Q: The target is acyl carrier protein from Gammaproteobacteria, and the binder is a nanobody.

Target sequence: MLAQETVLDKLREWMEELFEIAPEEVQLESNLASDLDVDSIDAIDLVVKIKELTGKQVNPEDFKNVRTVQDVVVVIQNMSAA

Starting nanobody: EVQLVESGGGLVQPGGSLTLSCAASGSTSSIDVMAWYRQAPGKKRELVAGIDSSGYSKYMDSVKGRFTISRDNAKNSVYLQMNSLRAEDTAVYYCAAFELYEDTIFYLEEYWGQGTLVTVSS

A model of the two together, with the target as the first chain:
Amino acid sequence: MLAQETVLDKLREWMEELFEIAPEEVQLESNLASDLDVDSIDAIDLVVKIKELTGKQVNPEDFKNVRTVQDVVVVIQNMSAA
Amino acid sequence: EVQLVESGGGLVQPGGSLTLSCAASGSTSSIDVMAWYRQAPGKKRELVAGIDSSGYSKYMDSVKGRFTISRDNAKNSVYLQMNSLRAEDTAVYYCAAFELYEDTIFYLEEYWGQGTLVTVSS
């Protein structure tokens, strides 16, 4: 299982590259929609990229209750453990 | 279930234009977002443009001003008008469609076409 800080750092890189969000704004408690202005098109692309980078099958239902950066980190960690 | 069929790819000279089309069929009433992705040799697949049911659209920086995504909700079709084509635009272009969960920004289902090749070469 990847460490939380390792996953968070990767997520910061992706969010800066994909959405031009400053890495320092991406904290575990940050709400994706309200704090970081991630919209549905952004969220779609984020999940697509997570699937490509991990090489794992992602069940979109795992994202149903995702709201914060920490929620995304947990999903990625669980994929690594499988 | 949703099926996506792309058309419009081909060989074009730099500076030329192409229009890609994608028609969705099947259980299409649930589709919220449609998008075009592309994958060039040796690179990862990247989002080119996306459009939601209200007409809100987003583009990757390198295609802004050159490409236009549009959607016909009645026909469940999405189009990508590609102008001022460059060699770097050479890729397999994929149509994608997504059903969203009602109370989140994330998708429930994803559907992909088989891809159409666009080659920009002199």

What is the site like?

A: With each chain numbered sequentially, the site centres on a target helix carrying hydrophobic I41, A43, I44 and V47, beside acidic D39, D42 and D45. It extends to the target's L32 and the stretch from P60 to R67. All structures and outcomes here are computed, and none has been measured experimentally.

Q: What does the nanobody edit E110P do?

A: E110, in CDR3, forms a salt bridge with target K51. The edit is a predicted loss. Proline makes no lasting contact, and although the binder's E109 takes over the bridge, that apparently does not compensate.

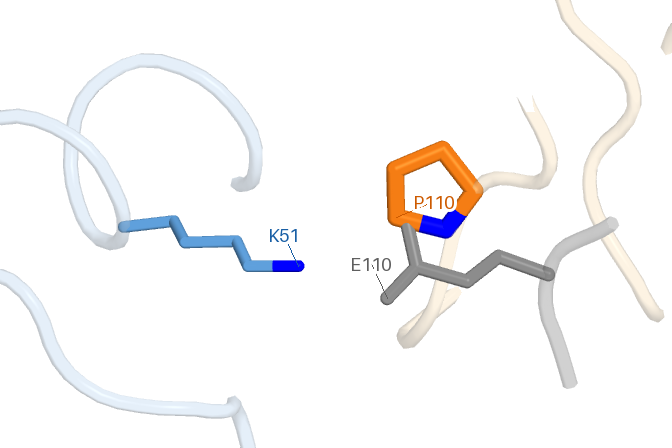
E110P beside target K51, with the old side chain gray, the new one orange and target residues blue. Only one of the repeated predictions is pictured each time, with dashes for its possible hydrogen bonds; a bond that most other predictions lack is treated as absent in the text.

Q: And G50P+Y107L?

A: G50 in CDR2 grazes target I41, while Y107 in CDR3 lies against target I44, V47 and P60. The pair is predicted to weaken binding greatly. The nanobody cannot be placed reliably, so the new contacts are unknown and neither edit can be singled out.

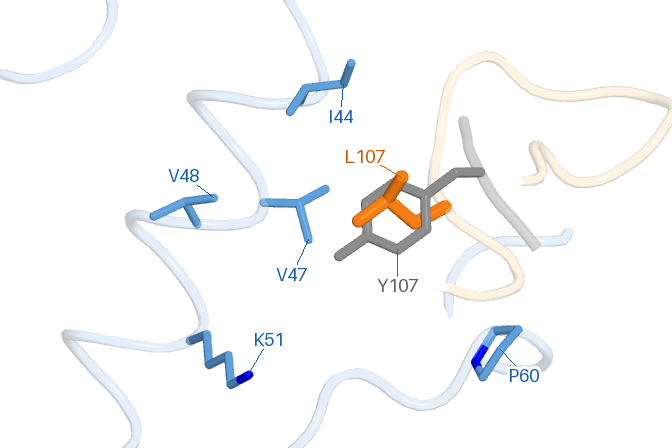
Y107L with target I44, V47, V48, K51 and P60.

Q: What if that tyrosine alone changes, in Y107P?

A: The predicted effect is neutral, and the starting design stays. Proline keeps target I44 and V47 but loses P60, suggesting that a smaller nonpolar ring can cover enough of this patch.

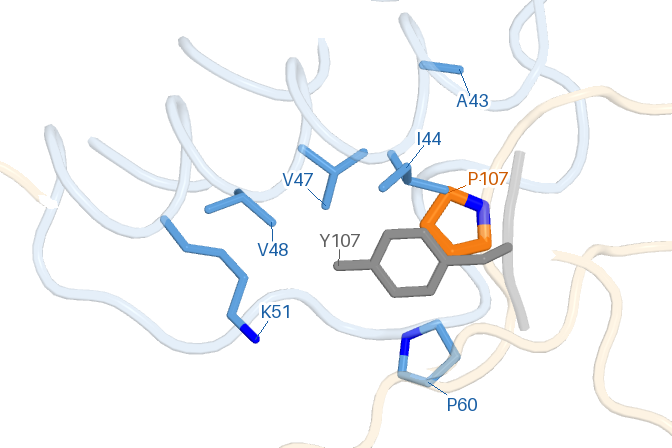
Y107P with target A43, I44, V47, V48, K51 and P60.

Q: G50L adds a side chain where glycine only brushes target I41. How does it fare?

A: It is predicted to bind more weakly. Leucine rests against I41, but the binder's K58 loses that contact, and its Y56 and K58 lose their polar bonds to target D39. The added bulk probably displaces these neighbours.

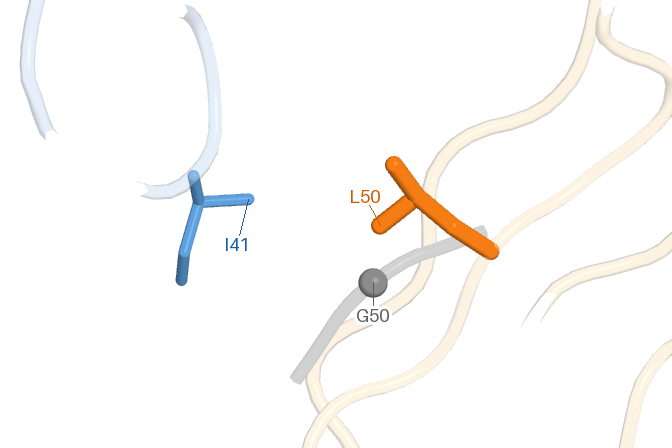
G50L beside target I41.

Q: And G50I, at the same spot?

A: This variant is inferior to the start by the score. Isoleucine reaches target I41 and I44, yet binder K58 again leaves I41, and binder D103 loses its hydrogen bond to target R67. Filling this space seems to unsettle contacts elsewhere.

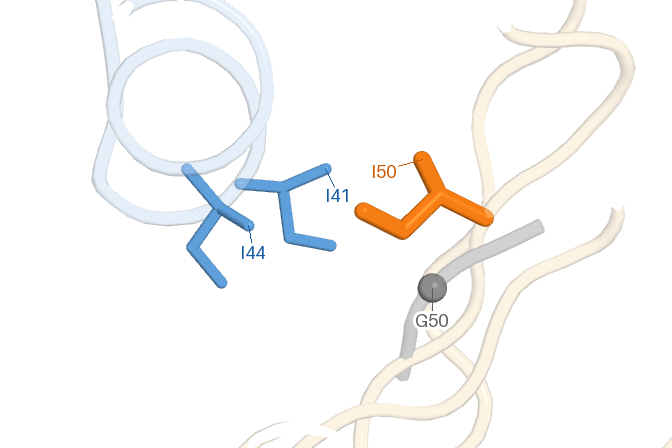
G50I with target I41 and I44.

Q: What about K58N+D103E?

A: K58 in CDR2 forms salt bridges with target D39 and D42 and leans on I41. D103 in CDR3 has a backbone hydrogen bond to target R67. The predicted loss is large, and no dependable binding geometry emerges. Removing a positive charge from an acidic patch is a plausible cause, though the edits are not separated.

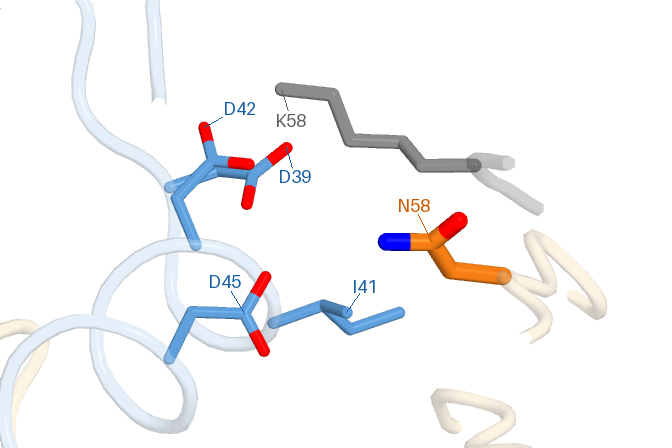
K58N with target D39, I41, D42 and D45.

Q: What happens with V33G?

A: V33, in CDR1, sits against target I44. The predicted effect is negative. Glycine has no stable target contact, so it probably leaves some of that hydrophobic surface uncovered.

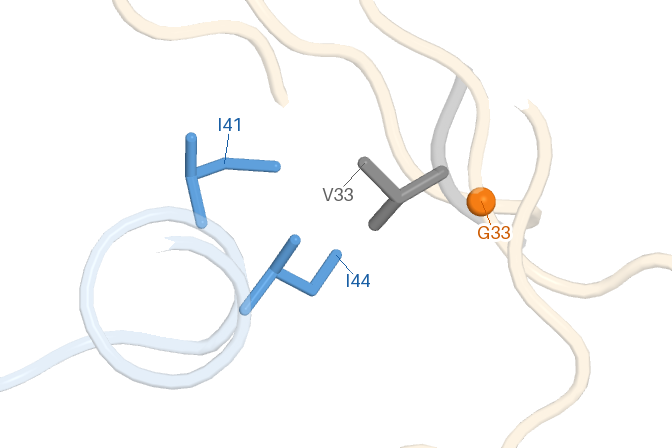
V33G with target I41 and I44.

Q: How does K58I+Y107M compare?

A: It replaces the lysine bridging target D39 and D42 and the tyrosine covering target I44, V47 and P60. It is predicted to bind far more weakly, with no trustworthy placement. Since position 107 tolerates proline, the lost charge is the likelier cause, but methionine could contribute.

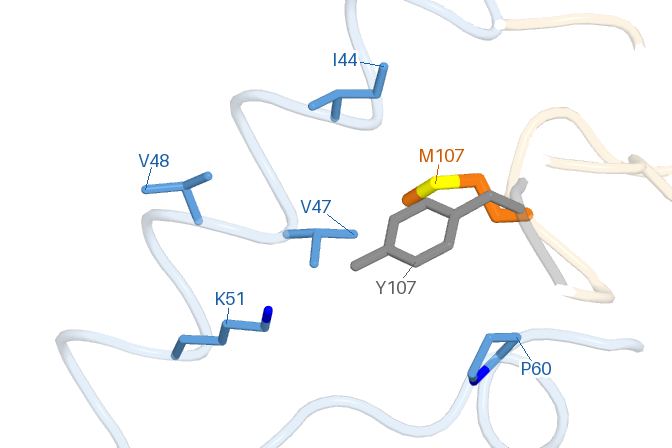
Y107M with target I44, V47, V48, K51 and P60.

Q: And G50N+T104N?

A: G50 skims target I41, and T104 in CDR3 lightly meets target F63, K64, V66 and R67. The result is a predicted loss. N104 hydrogen-bonds to the backbone of target F63 and K64, while N50 still hardly reaches I41. Binder Y56 and K58 lose their bonds to target D39, which may outweigh the new ones.

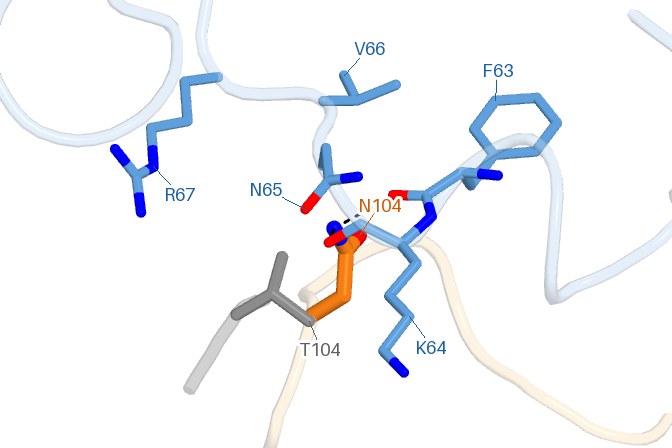
T104N with target F63, K64, N65, V66 and R67.

Q: F98Y+Y101F adds one hydroxyl to CDR3 and removes another. What follows?

A: F98 contacts target I44, and Y101 lies along target E61 and K64. The pair is predicted to strengthen binding and becomes the best design so far. Y98 keeps I44, while F101 adds target P60 to the earlier contacts. A less polar ring may suit that proline, but other contacts shift too, and neither edit can take sole credit.

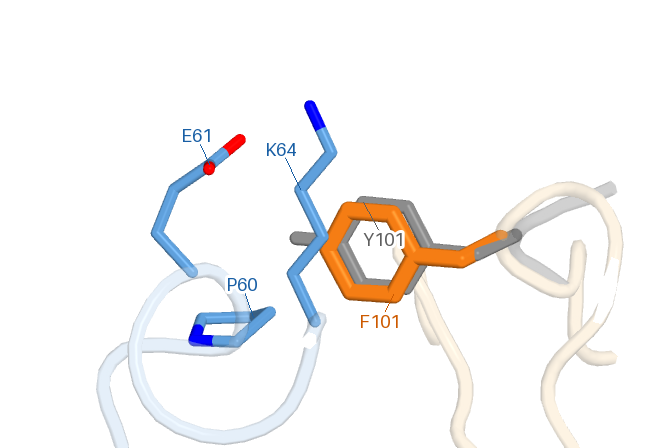
Y101F with target P60, E61 and K64.

Q: On that design, what does G50S+T104N do?

A: Both old residues make only glancing contact, G50 with target I41 and T104 around target K64. The variant is far inferior by the score. S50 meets I41 and N104 bonds to the K64 backbone, but binder K58 trades its bridge to target D39 for one to D45. As with G50N+T104N, disturbing the hold on D39 may be the cost.

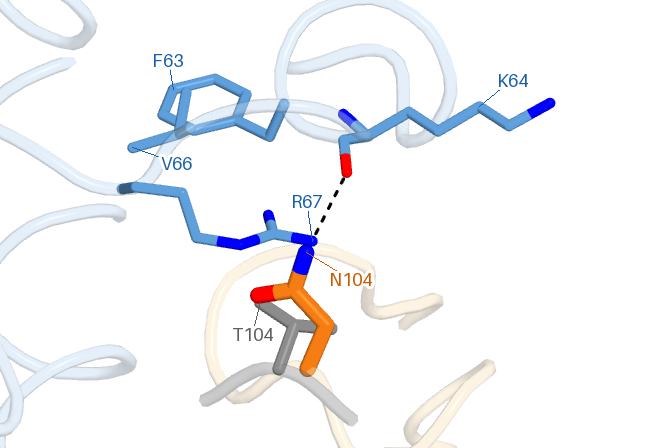
T104N with target F63, K64, V66 and R67.

Q: What about L108S?

A: L108, in CDR3, only brushes target P60 and E61. The edit is a predicted gain and is carried forward. Serine just grazes P60 and nothing else changes, so the contacts do not explain the result.

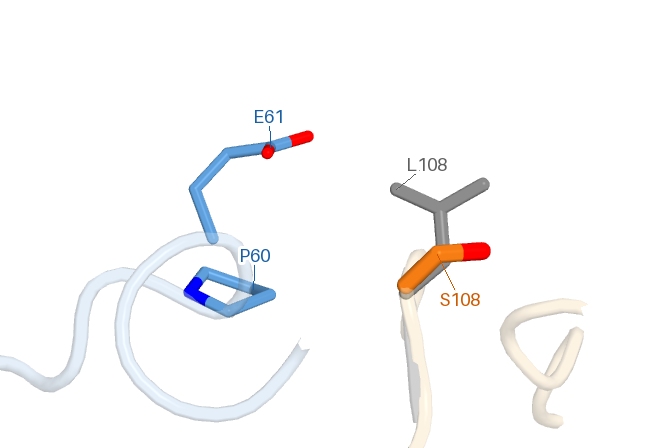
L108S with target P60 and E61.

Q: And F101R+F106Y?

A: F101 covers target P60, E61 and K64. F106, also in CDR3, nestles among target L32, A43, V47, F63 and V66. The predicted effect is strongly negative, and the complex has no reliable arrangement. A hydroxyl may be unwelcome in that nonpolar pocket, although the arginine could also be responsible.

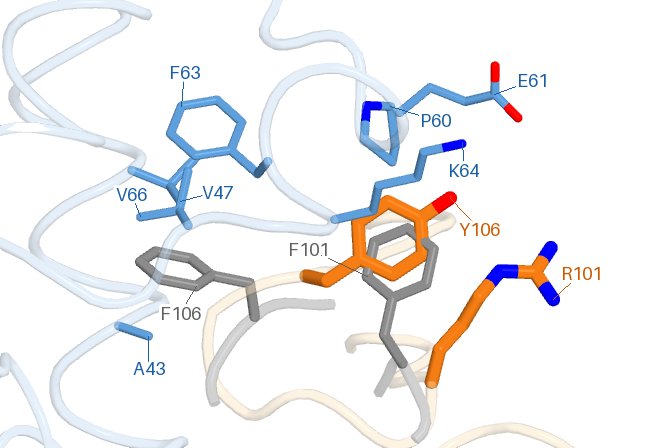
F101R+F106Y with target A43, V47, P60, E61, F63, K64 and V66.

Q: How does G50F+Y98V turn out?

A: G50 lies just within reach of target I41, and Y98 presses on target I44. This variant is predicted to bind much more weakly. F50 contacts I41 while binder K58 loses it, and V98 makes no steady contact. Crowding at one position and a gap at the other may both contribute.

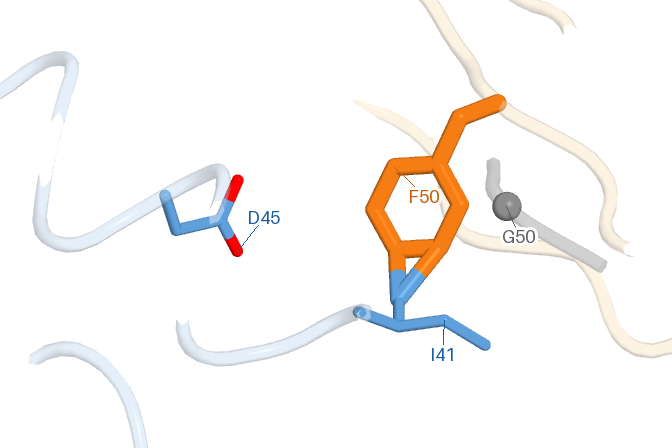
G50F with target I41 and D45.

Q: What does F101R do by itself, replacing the ring over target P60, E61 and K64?

A: It is predicted to weaken binding. That is despite a salt bridge to E61 and a hydrogen bond to the P60 backbone, which may not repay the cost of taking a charge out of water. Binder V33 also loses target I44. The drop is smaller than with F101R+F106Y, suggesting that F106Y adds harm in that pair.

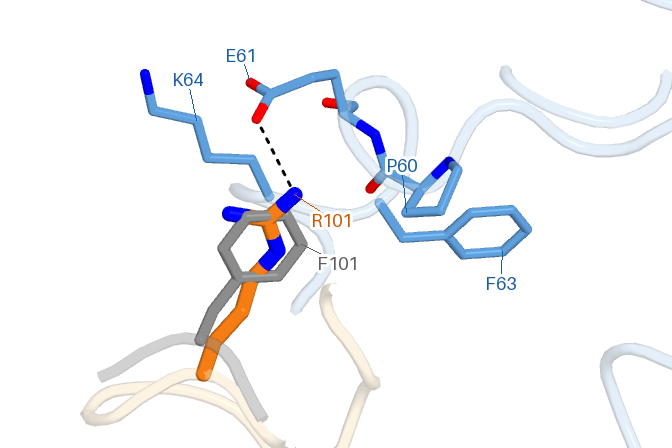
F101R with target P60, E61, F63 and K64.

Q: And D103S+I105L?

A: D103 has its backbone hydrogen bond to target R67, and I105 in CDR3 fits against target V38, D39, S40 and A43. This is a predicted loss. S103 keeps the bond, while L105 gains target A33 and a backbone hydrogen bond to S40 but leaves A43. Leucine's shape may fit less well, or the aspartate's charge may matter near R67.

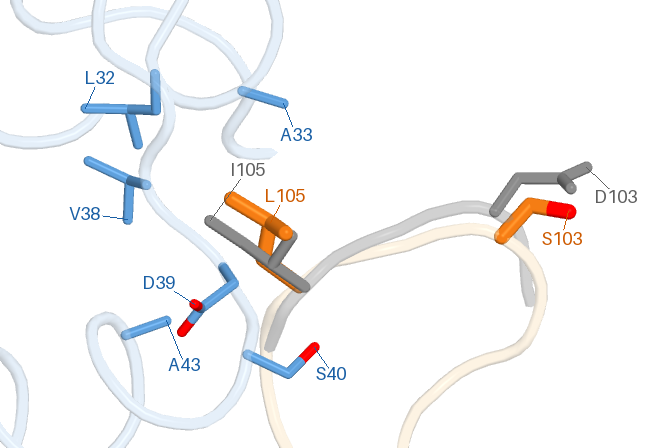
D103S+I105L with target L32, A33, V38, D39, S40 and A43.

Q: What comes of Y56R+T104S?

A: Y56 in CDR2 rests on target I41, and T104 skims target F63, K64, V66 and R67. The variant is predicted to bind more tightly and is now the best design so far. R56 forms a salt bridge with target D39, while S104 stays peripheral. A second positive charge probably suits the acidic patch, though neither edit is isolated. Binder D61 also no longer sits near the like-charged target E20.

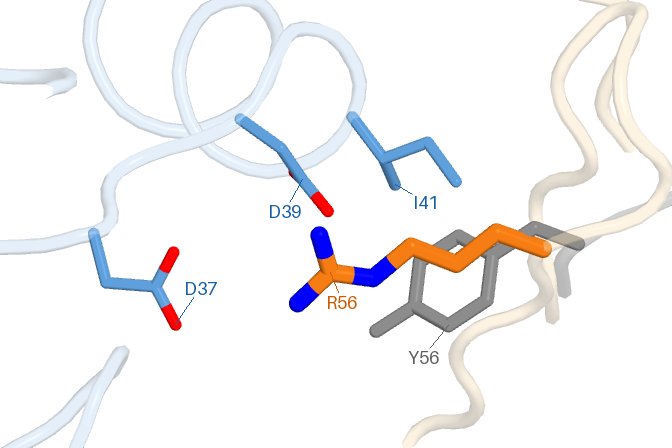
Y56R with target D37, D39 and I41.

Q: And S57I, next door in CDR2?

A: S57 has only faint contact with target I41. Predicted binding is essentially unchanged, and the edit is not kept. Isoleucine finds no steady partner, so this side chain probably contributes little.

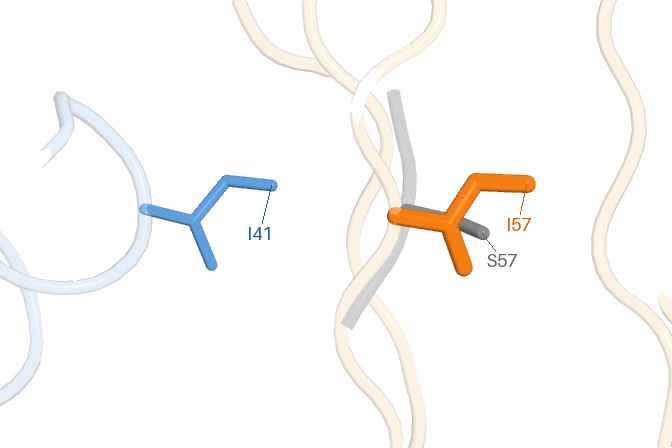
S57I beside target I41.

Q: What about Y98F+D103Q?

A: Y98 sits on target I44, and D103 bonds to target R67. The pair is inferior by the score. Both contacts survive, so they offer no clear explanation. The missing hydroxyl, the missing charge or both could matter.

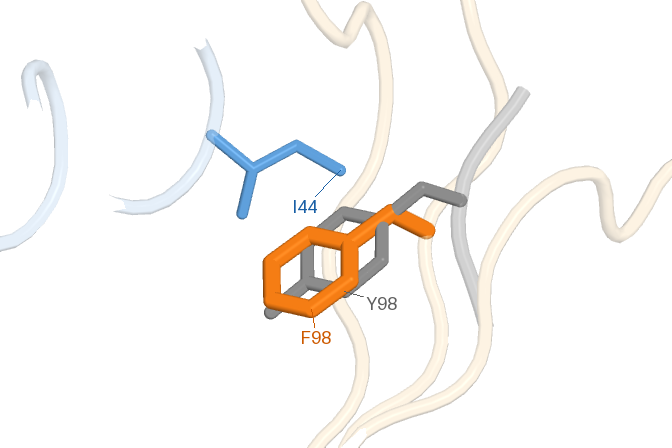
Y98F beside target I44.

Q: Which design is best overall?

A: It carries Y56R+F98Y+Y101F+T104S+L108S. It is far superior to the start by the score, and its interface is predicted with confidence.

Final nanobody: EVQLVESGGGLVQPGGSLTLSCAASGSTSSIDVMAWYRQAPGKKRELVAGIDSSGRSKYMDSVKGRFTISRDNAKNSVYLQMNSLRAEDTAVYYCAAYELFEDSIFYSEEYWGQGTLVTVSS

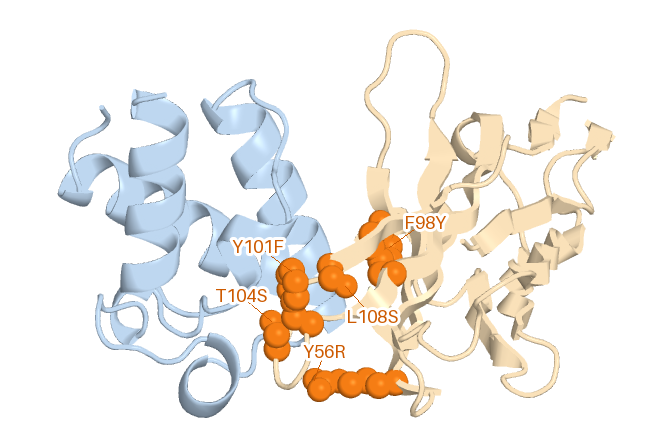
The whole final complex, with the target pale blue, the binder pale orange and side chains that differ from the start as orange spheres.

Q: So what does this target want from a binder?

A: The predictions favor a hydrophobic core with positive charge beside it. Binder F106 fills the pocket lined by target L32, A43, L46, V47, F63 and V66, with binder I105 alongside. The binder's V33, Y98 and Y107 cover target I44, and position 107 also accepts proline. Over target P60, E61 and K64, phenylalanine at binder position 101 is preferred to arginine.

At the acidic edge, they favor basic side chains at binder positions 56 and 58, both facing target D39, with K58 also reaching D42. Binder D103 contributes a backbone hydrogen bond to target R67, and small serines are accommodated at the peripheral binder positions 104 and 108.

They disfavor adding a side chain at binder G50, removing the one at V33 and putting proline at 110. Replacing binder K58, D103 or F106 also looks costly, though that evidence comes only from paired edits. A new contact often brings no predicted gain when it comes at the expense of an established one.